Design review of a minibinder against prefoldin subunit alpha

The site on prefoldin subunit alpha from Halalkalicoccus paucihalophilus is a largely helical surface crowded with aspartate and glutamate. Their carboxylates are well solvated, so a binder must repay the cost of displacing water, with little hydrophobic surface to help.

Target sequence: MSMGGASPELQELSQQLQELDAQQNALEDEVESLQDEQAEITDAVSALDSLETGSTVQVPVGGGAYVRATVDDIDEVIVDVGGGFAAEQKRDDATETLQAKRNTLSERIDEIEAEIDEVSAEIDEVEQRAQQVQQQSQQQAMQQLQQQQNDEQ

Starting binder, 91 residues: MSYEEIYEAAIDAKEEIQNFIGSGGELVRDLFKKMLEVAAEKYGLSPRELKKERKKKRKDEEFREDVYEVLKAVKRGEDVEEALRRVKRRR

A model of the two together, with the target as the first chain:
Amino acid sequence: MSMGGASPELQELSQQLQELDAQQNALEDEVESLQDEQAEITDAVSALDSLETGSTVQVPVGGGAYVRATVDDIDEVIVDVGGGFAAEQKRDDATETLQAKRNTLSERIDEIEAEIDEVSAEIDEVEQRAQQVQQQSQQQAMQQLQQQQNDEQ
Amino acid sequence: MSYEEIYEAAIDAKEEIQNFIGSGGELVRDLFKKMLEVAAEKYGLSPRELKKERKKKRKDEEFREDVYEVLKAVKRGEDVEEALRRVKRRR
Repeated sequence: MSMGGASPELQELSQQLQELDAQQNALEDEVESLQDEQAEITDAVSALDSLETGSTVQVPVGGGAYVRATVDDIDEVIVDVGGGFAAEQKRDDATETLQAKRNTLSERIDEIEAEIDEVSAEIDEVEQRAQQVQQQSQQQAMQQLQQQQNDEQ
Repeated sequence: MSYEEIYEAAIDAKEEIQNFIGSGGELVRDLFKKMLEVAAEKYGLSPRELKKERKKKRKDEEFREDVYEVLKAVKRGEDVEEALRRVKRRR
């Protein structure tokens, strides 16, 4: 149902802007989620640097419960390596695997940022069109008023 | 926006940020957005200007590292103002 005062073209442009804005927000949320994962990887690398064989750690077992455990061998680190698999690695190798994973996330982030830039350019185009439609309506109104004044003479 | 402007705005709103973290803002991306929103309110940024700052700051690795440090420190029980002033001094 139309609210008075808005042209059908302006209403369509407004709806398109809402859809593009929603798409952009979803892409931005995805980038920021991947960046959170990168921060967790950075924190894991730091933890591997500080842990030693014999260190005491708390292991979650679910339901908010933890068991206290001792690091048996810091050179036996289990890392998810993709495809649902995990591998045992020495500390330094695990650090390299985690850094490679962080780099893969960076590549994915770059891809999404390019998509965000494309959506941003599309938003700019639609906004320019809406401004042109509004300006054309104002110019047509002024020309009609001037025409009426000239015809009355 | 400068780092100083963002961190001063967060310090000015420290109780709001502390409550945000304690009531469900437990992710880095949530604190990231909250700090920018607080700064935008203090300095009068429009929604469009805030979106530009969000884009700029998510590409700013130093800012993202500072936000993560603040979140971890507050979750350990550190005062949010103390954590914010520490990262501010670094910049």

All structures and shifts in binding described here were computed from modelled interfaces, and none was measured. Each mutant was made from the parent, meaning the best design up to that point. Changed residues always belong to the binder, and their contact partners to the target.

1. Phe32→Arg replaced a ring on helix 2 that rested against target Glu32. The mutant was predicted to engage the target less tightly than the parent. No reliable pose emerged to explain why, but adding positive charge near an acid was evidently not enough.

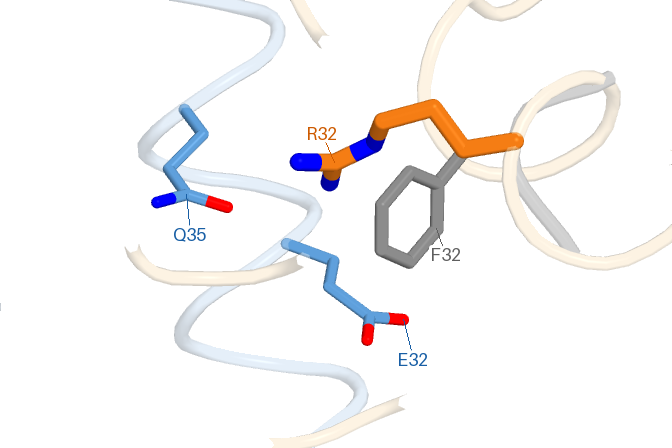
Phe32→Arg overlaid on the parent's pose, with the old side chain gray, the new one orange, and target Glu32 and Gln35 blue. In every panel, a dashed line is a polar contact in that particular model; only those that persist from model to model count as bonds in the text.

2. Arg29→Asn, Phe32→His and Arg48→His came together. On helix 2, Arg29 had touched target Glu32 and Ser33 and paired with Asp36, while Phe32 met Glu32. On helix 3, Arg48 had formed salt bridges with Asp124 and Glu127. In the model, the combination appeared to compromise binding. Its placement was uncertain, and the loss of charge pairs was a plausible cause.

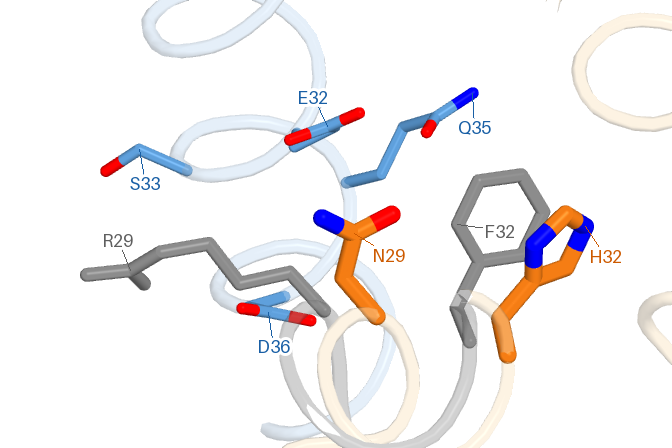
Arg29→Asn and Phe32→His beside target Glu32, Ser33, Gln35 and Asp36.

3. Phe20→Leu altered a helix 1 residue with no lasting target contact. Following this change, the binder was predicted to bind more strongly, and it became the parent. Leu20 also stayed off the interface, while binder Arg29 gained a hydrogen bond to target Ser33 and lost its packing against Asp36. These shifts did not clearly explain the gain.

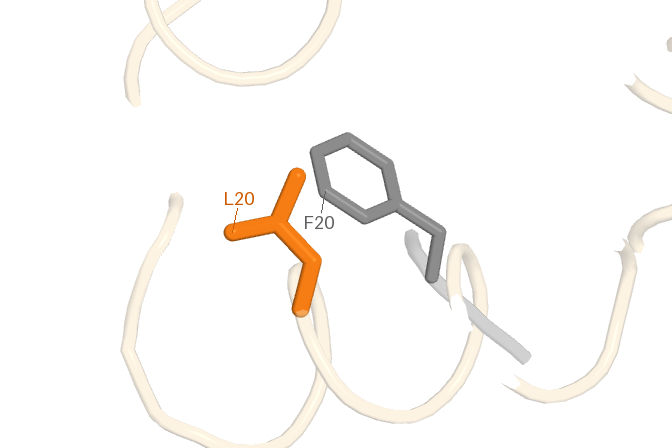
Phe20→Leu, with no target residue near enough to draw.

4. Lys55→His changed a helix 3 residue that had formed a salt bridge with target Asp117. The prediction was that this weakened binding. The mutant could not be placed reliably, but histidine, shorter and mostly neutral, probably could not maintain that bridge.

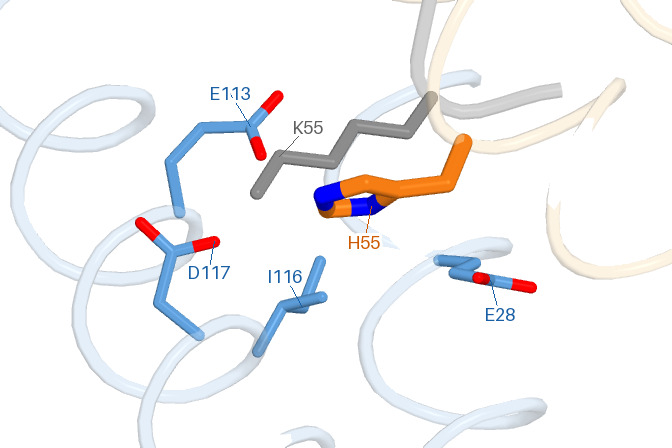
Lys55→His near target Glu28, Glu113, Ile116 and Asp117.

5. Val28→His, Arg29→Leu and Arg58→Gln spanned helices 2 and 3. Val28 had grazed target Asp36, Arg29 had contacted Glu32, Ser33 and Asp36, and Arg58 had bridged Glu28 and Glu113. This mutant was predicted to engage the target far less tightly than the parent. It had no dependable pose. Removing two arginines from an acidic interface was a likely cause, though no single change could be blamed.

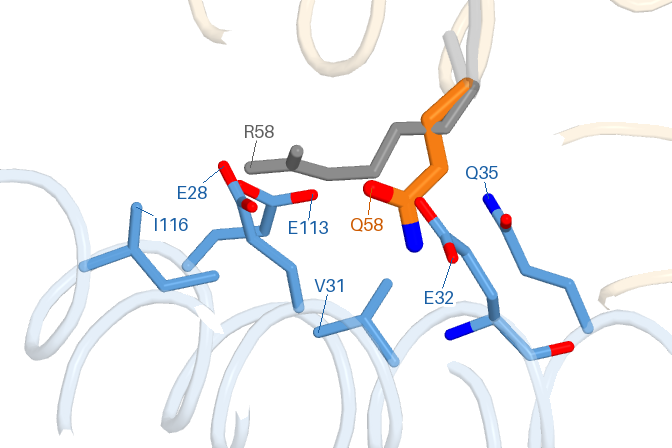
Arg58→Gln overlaid on the parent's pose, near target Glu28, Glu32, Gln35 and Glu113.

6. Val28→Arg and Lys51→Thr replaced the valine beside target Asp36 and a helix 3 lysine that paired with Asp21 and contacted Gln24 and Asn25. The pair appeared to boost computed binding, and both changes were carried forward. Arg28 lay against target Ala39 and formed a salt bridge with Asp43. Thr51 kept the Gln24 and Asn25 contacts, while binder Arg48 took over the bridge to Asp21. Reaching a further acid without abandoning Asp21 may have outweighed the losses, which included binder Arg54's bridge to target Glu28.

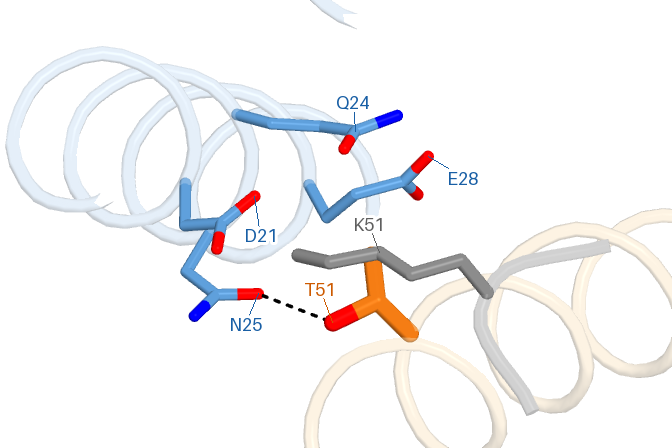
Lys51→Thr beside target Asp21, Gln24, Asn25 and Glu28.

7. Arg29→Pro replaced a residue that leaned on target Glu32 and Ser33 and shared a backbone hydrogen bond with Asp36. After this change, modelled binding was much weaker. No trustworthy pose resulted. Proline lacks an amide hydrogen and restricts the backbone, so it may have broken that bond or distorted helix 2.

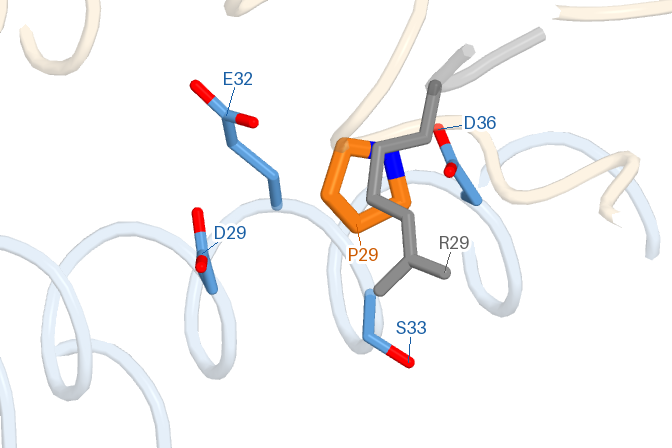
Arg29→Pro near target Asp29, Glu32, Ser33 and Asp36.

8. Arg29→Asn, Arg58→Tyr and Arg64→Ser were combined. Arg29 had touched target Glu32, Ser33 and Asp36, Arg58 had paired with Glu28 and Glu113, and Arg64 on helix 4 had rested on Gln35. The computed estimate was that the set greatly weakened binding. The pose was unresolved, but losing positive charge from three helices probably left target acids uncompensated.

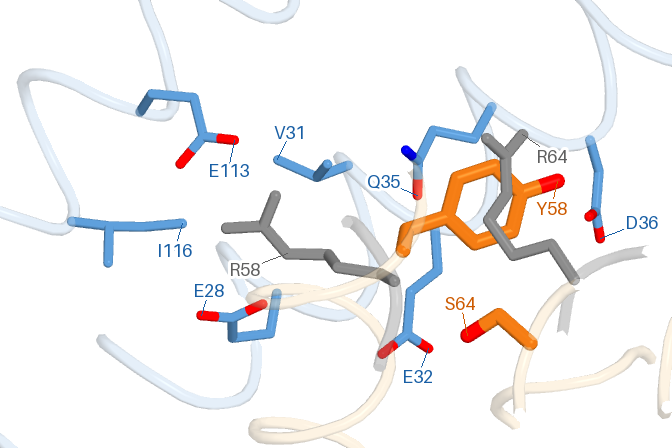
Arg58→Tyr and Arg64→Ser overlaid on the parent's pose, near target Glu28, Gln35, Asp36 and Glu113.

9. Arg58→Asn changed only the residue that bridged target Glu28 and Glu113 and contacted Val31 and Gln35. The resulting binder was predicted to hold the target far less tightly than the parent. Asn58 kept the Val31 and Gln35 contacts and hydrogen-bonded to Glu28 and Glu32, but both salt bridges were gone. Binder Arg28 also switched from target Asp43 to Asp36. Neutral hydrogen bonds seemed a poor substitute for arginine's charge and reach.

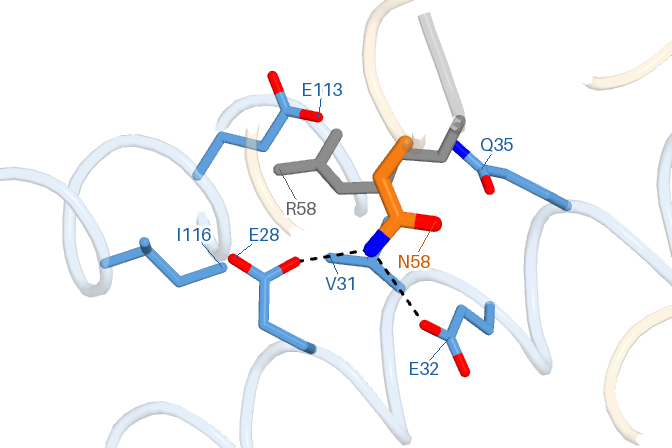
Arg58→Asn among target Glu28, Val31, Glu32, Gln35 and Glu113.

10. Lys33→Pro replaced a helix 2 lysine paired with target Asp29. In the model, this appeared to compromise binding severely. Without a credible pose, the lost salt bridge could not be separated from proline's likely disruption of the helix.

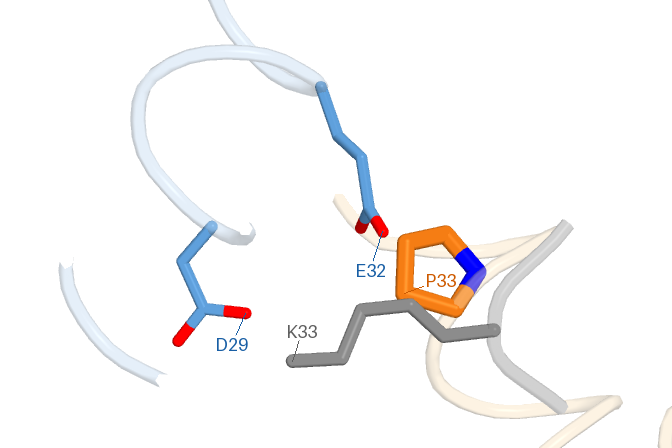
Lys33→Pro overlaid on the parent's pose, beside target Asp29 and Glu32.

11. Arg54→His altered a helix 3 residue that bridged target Asp29 and Glu32. Following the change, the binder was expected to bind much more weakly. Its contacts could not be assigned, but histidine probably lacked the length and charge to serve both acids.

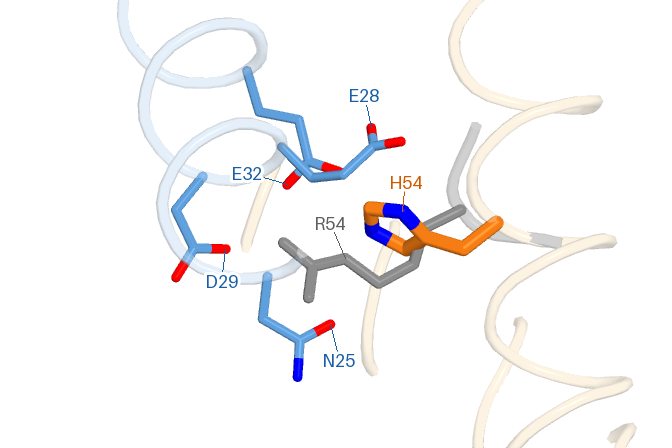
Arg54→His near target Asn25, Glu28, Asp29 and Glu32.

12. Arg29→Lys, Phe32→Arg and Lys55→His came together. Arg29 had contacted target Glu32, Ser33 and Asp36, Phe32 had rested on Glu32, and Lys55 had touched Glu28 and Ile116 while pairing with Asp117. The prediction was that the set strengthened binding, and this mutant became the parent. Lys29 kept the old partners, now hydrogen-bonding to Ser33, and added Asp29. Arg32 bridged Glu32 and Asp36, and His55 hydrogen-bonded to Glu28. Binder Glu26, Arg48 and Thr51 gained hydrogen bonds, though Arg48 lost its bridge to target Glu127. Phe32→Arg and Lys55→His had each lowered predicted binding alone, so their effect seemed to depend on context, supplied by the accompanying changes or by those inherited since.

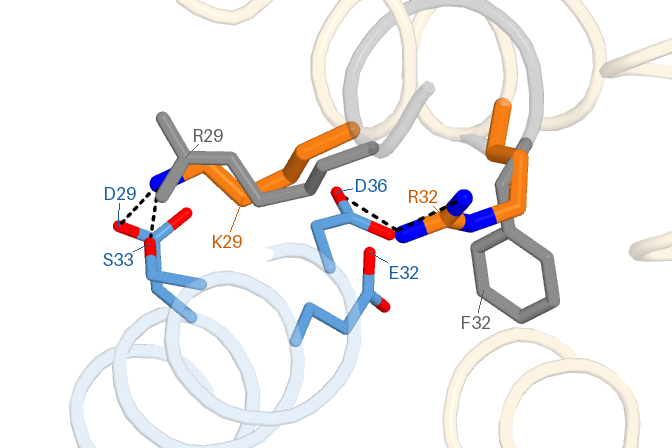
Arg29→Lys and Phe32→Arg beside target Asp29, Glu32, Ser33 and Asp36.

13. Arg28→Lys and Arg64→Glu replaced arginines paired with target Asp43 and Asp36, respectively. Arg64 had also hydrogen-bonded to Gln35. The binder bearing both was predicted to engage the target far less tightly than the parent. It had no well-defined pose. Repulsion between Glu64 and target Asp36 was plausible, although lysine's shorter reach at position 28 could have contributed.

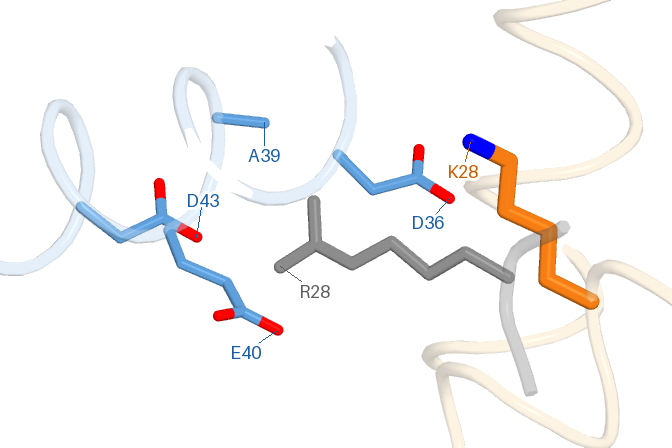
Arg28→Lys overlaid on the parent's pose, near target Asp36, Ala39, Glu40 and Asp43.

14. Arg28→Ala, Lys29→Arg and Arg32→Leu all fell on helix 2. Arg28 had paired with target Asp43, Lys29 had contacted Asp29, Glu32, Ser33 and Asp36, and Arg32 had bridged Glu32 and Asp36. Together they appeared to cut modelled binding sharply. Arg29 retained most of those partners, but Ala28 only brushed Asp36 and Leu32 scarcely reached Glu32. The missing salt bridges were the likeliest explanation.

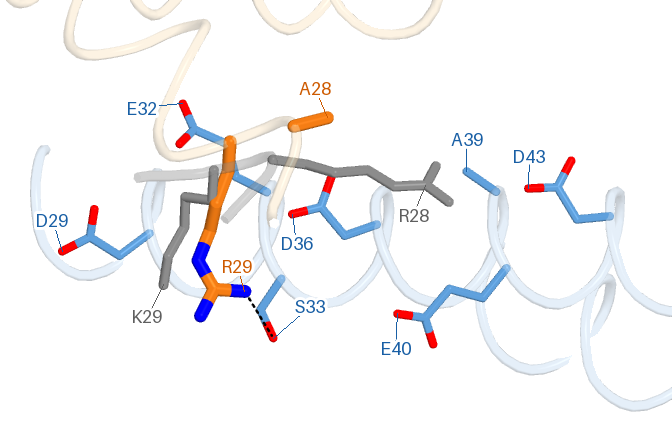
Lys29→Arg and Arg28→Ala near target Glu32, Ser33, Asp36 and Asp43.

15. Lys59→Arg changed a helix 3 residue in marginal contact with target Glu113. Afterwards, predicted binding was about as strong as before, and the parent was retained. Arg59 did form a salt bridge with Glu113, which perhaps added little because binder Arg58 already paired with that acid.

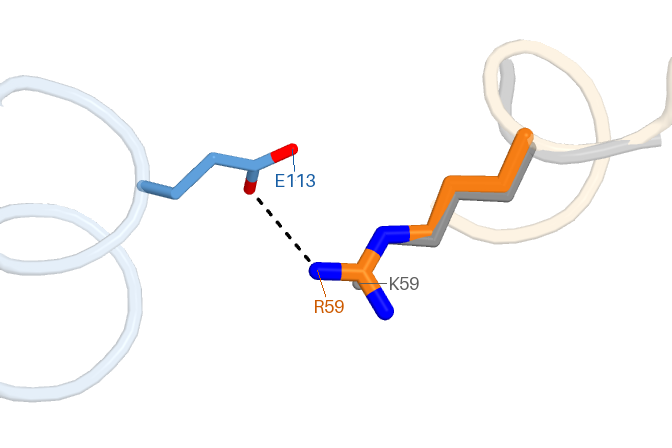
Lys59→Arg beside target Glu113.

16. Arg32→Ala, Arg58→Gln and Arg64→Glu were combined. Arg32 had bridged target Glu32 and Asp36, Arg58 had bridged Glu28 and Glu113, and Arg64 had engaged Gln35 and Asp36. The computed estimate was that these changes greatly weakened binding. No convincing pose was found, probably because three positive charges were removed and a negative one added opposite an acidic surface.

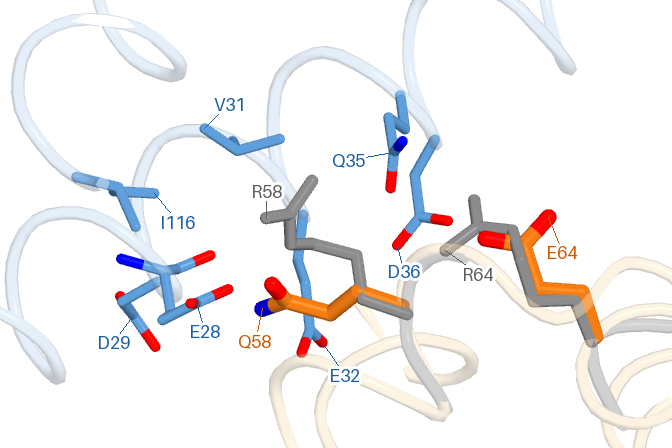
Arg58→Gln and Arg64→Glu overlaid on the parent's pose, near target Glu28, Gln35 and Asp36.

The best design was mutant 12, which carried Phe20→Leu, Val28→Arg, Arg29→Lys, Phe32→Arg, Lys51→Thr and Lys55→His. Its interface was modelled with confidence, and it was predicted to bind far better than the starting binder.

Final sequence: MSYEEIYEAAIDAKEEIQNLIGSGGELRKDLRKKMLEVAAEKYGLSPRELTKERHKKRKDEEFREDVYEVLKAVKRGEDVEEALRRVKRRR

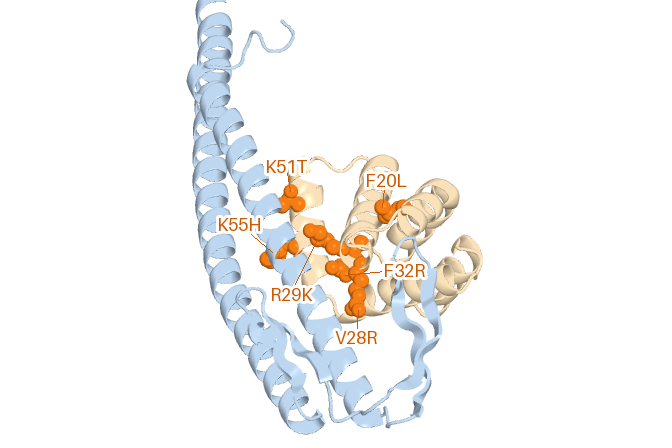
The final complex, with the target pale blue, the binder pale orange, and side chains differing from the start as orange spheres.

For this target, the predictions favored long, positively charged side chains on intact helices, especially where one residue could span two acids. Single changes gave the clearest support to binder Arg58, between target Glu28 and Glu113, and binder Arg54, between target Asp29 and Glu32. Combined changes suggested keeping binder Arg28 opposite target Asp43, Arg32 opposite Glu32 and Asp36, and Arg64 opposite Gln35 and Asp36. Binder Lys29, Lys33 and Arg48 completed the basic face, while the smaller polar Thr51 and His55 supplied hydrogen bonds in the final combination.

The predictions disfavored proline at binder positions 29 and 33, shorter neutral residues at 54 and 58, and combinations that stripped arginines or placed glutamate at 64. They rewarded well-placed charge over simply more of it: an added salt bridge at 59 made little difference, and arginine at 32 was favored only alongside other changes.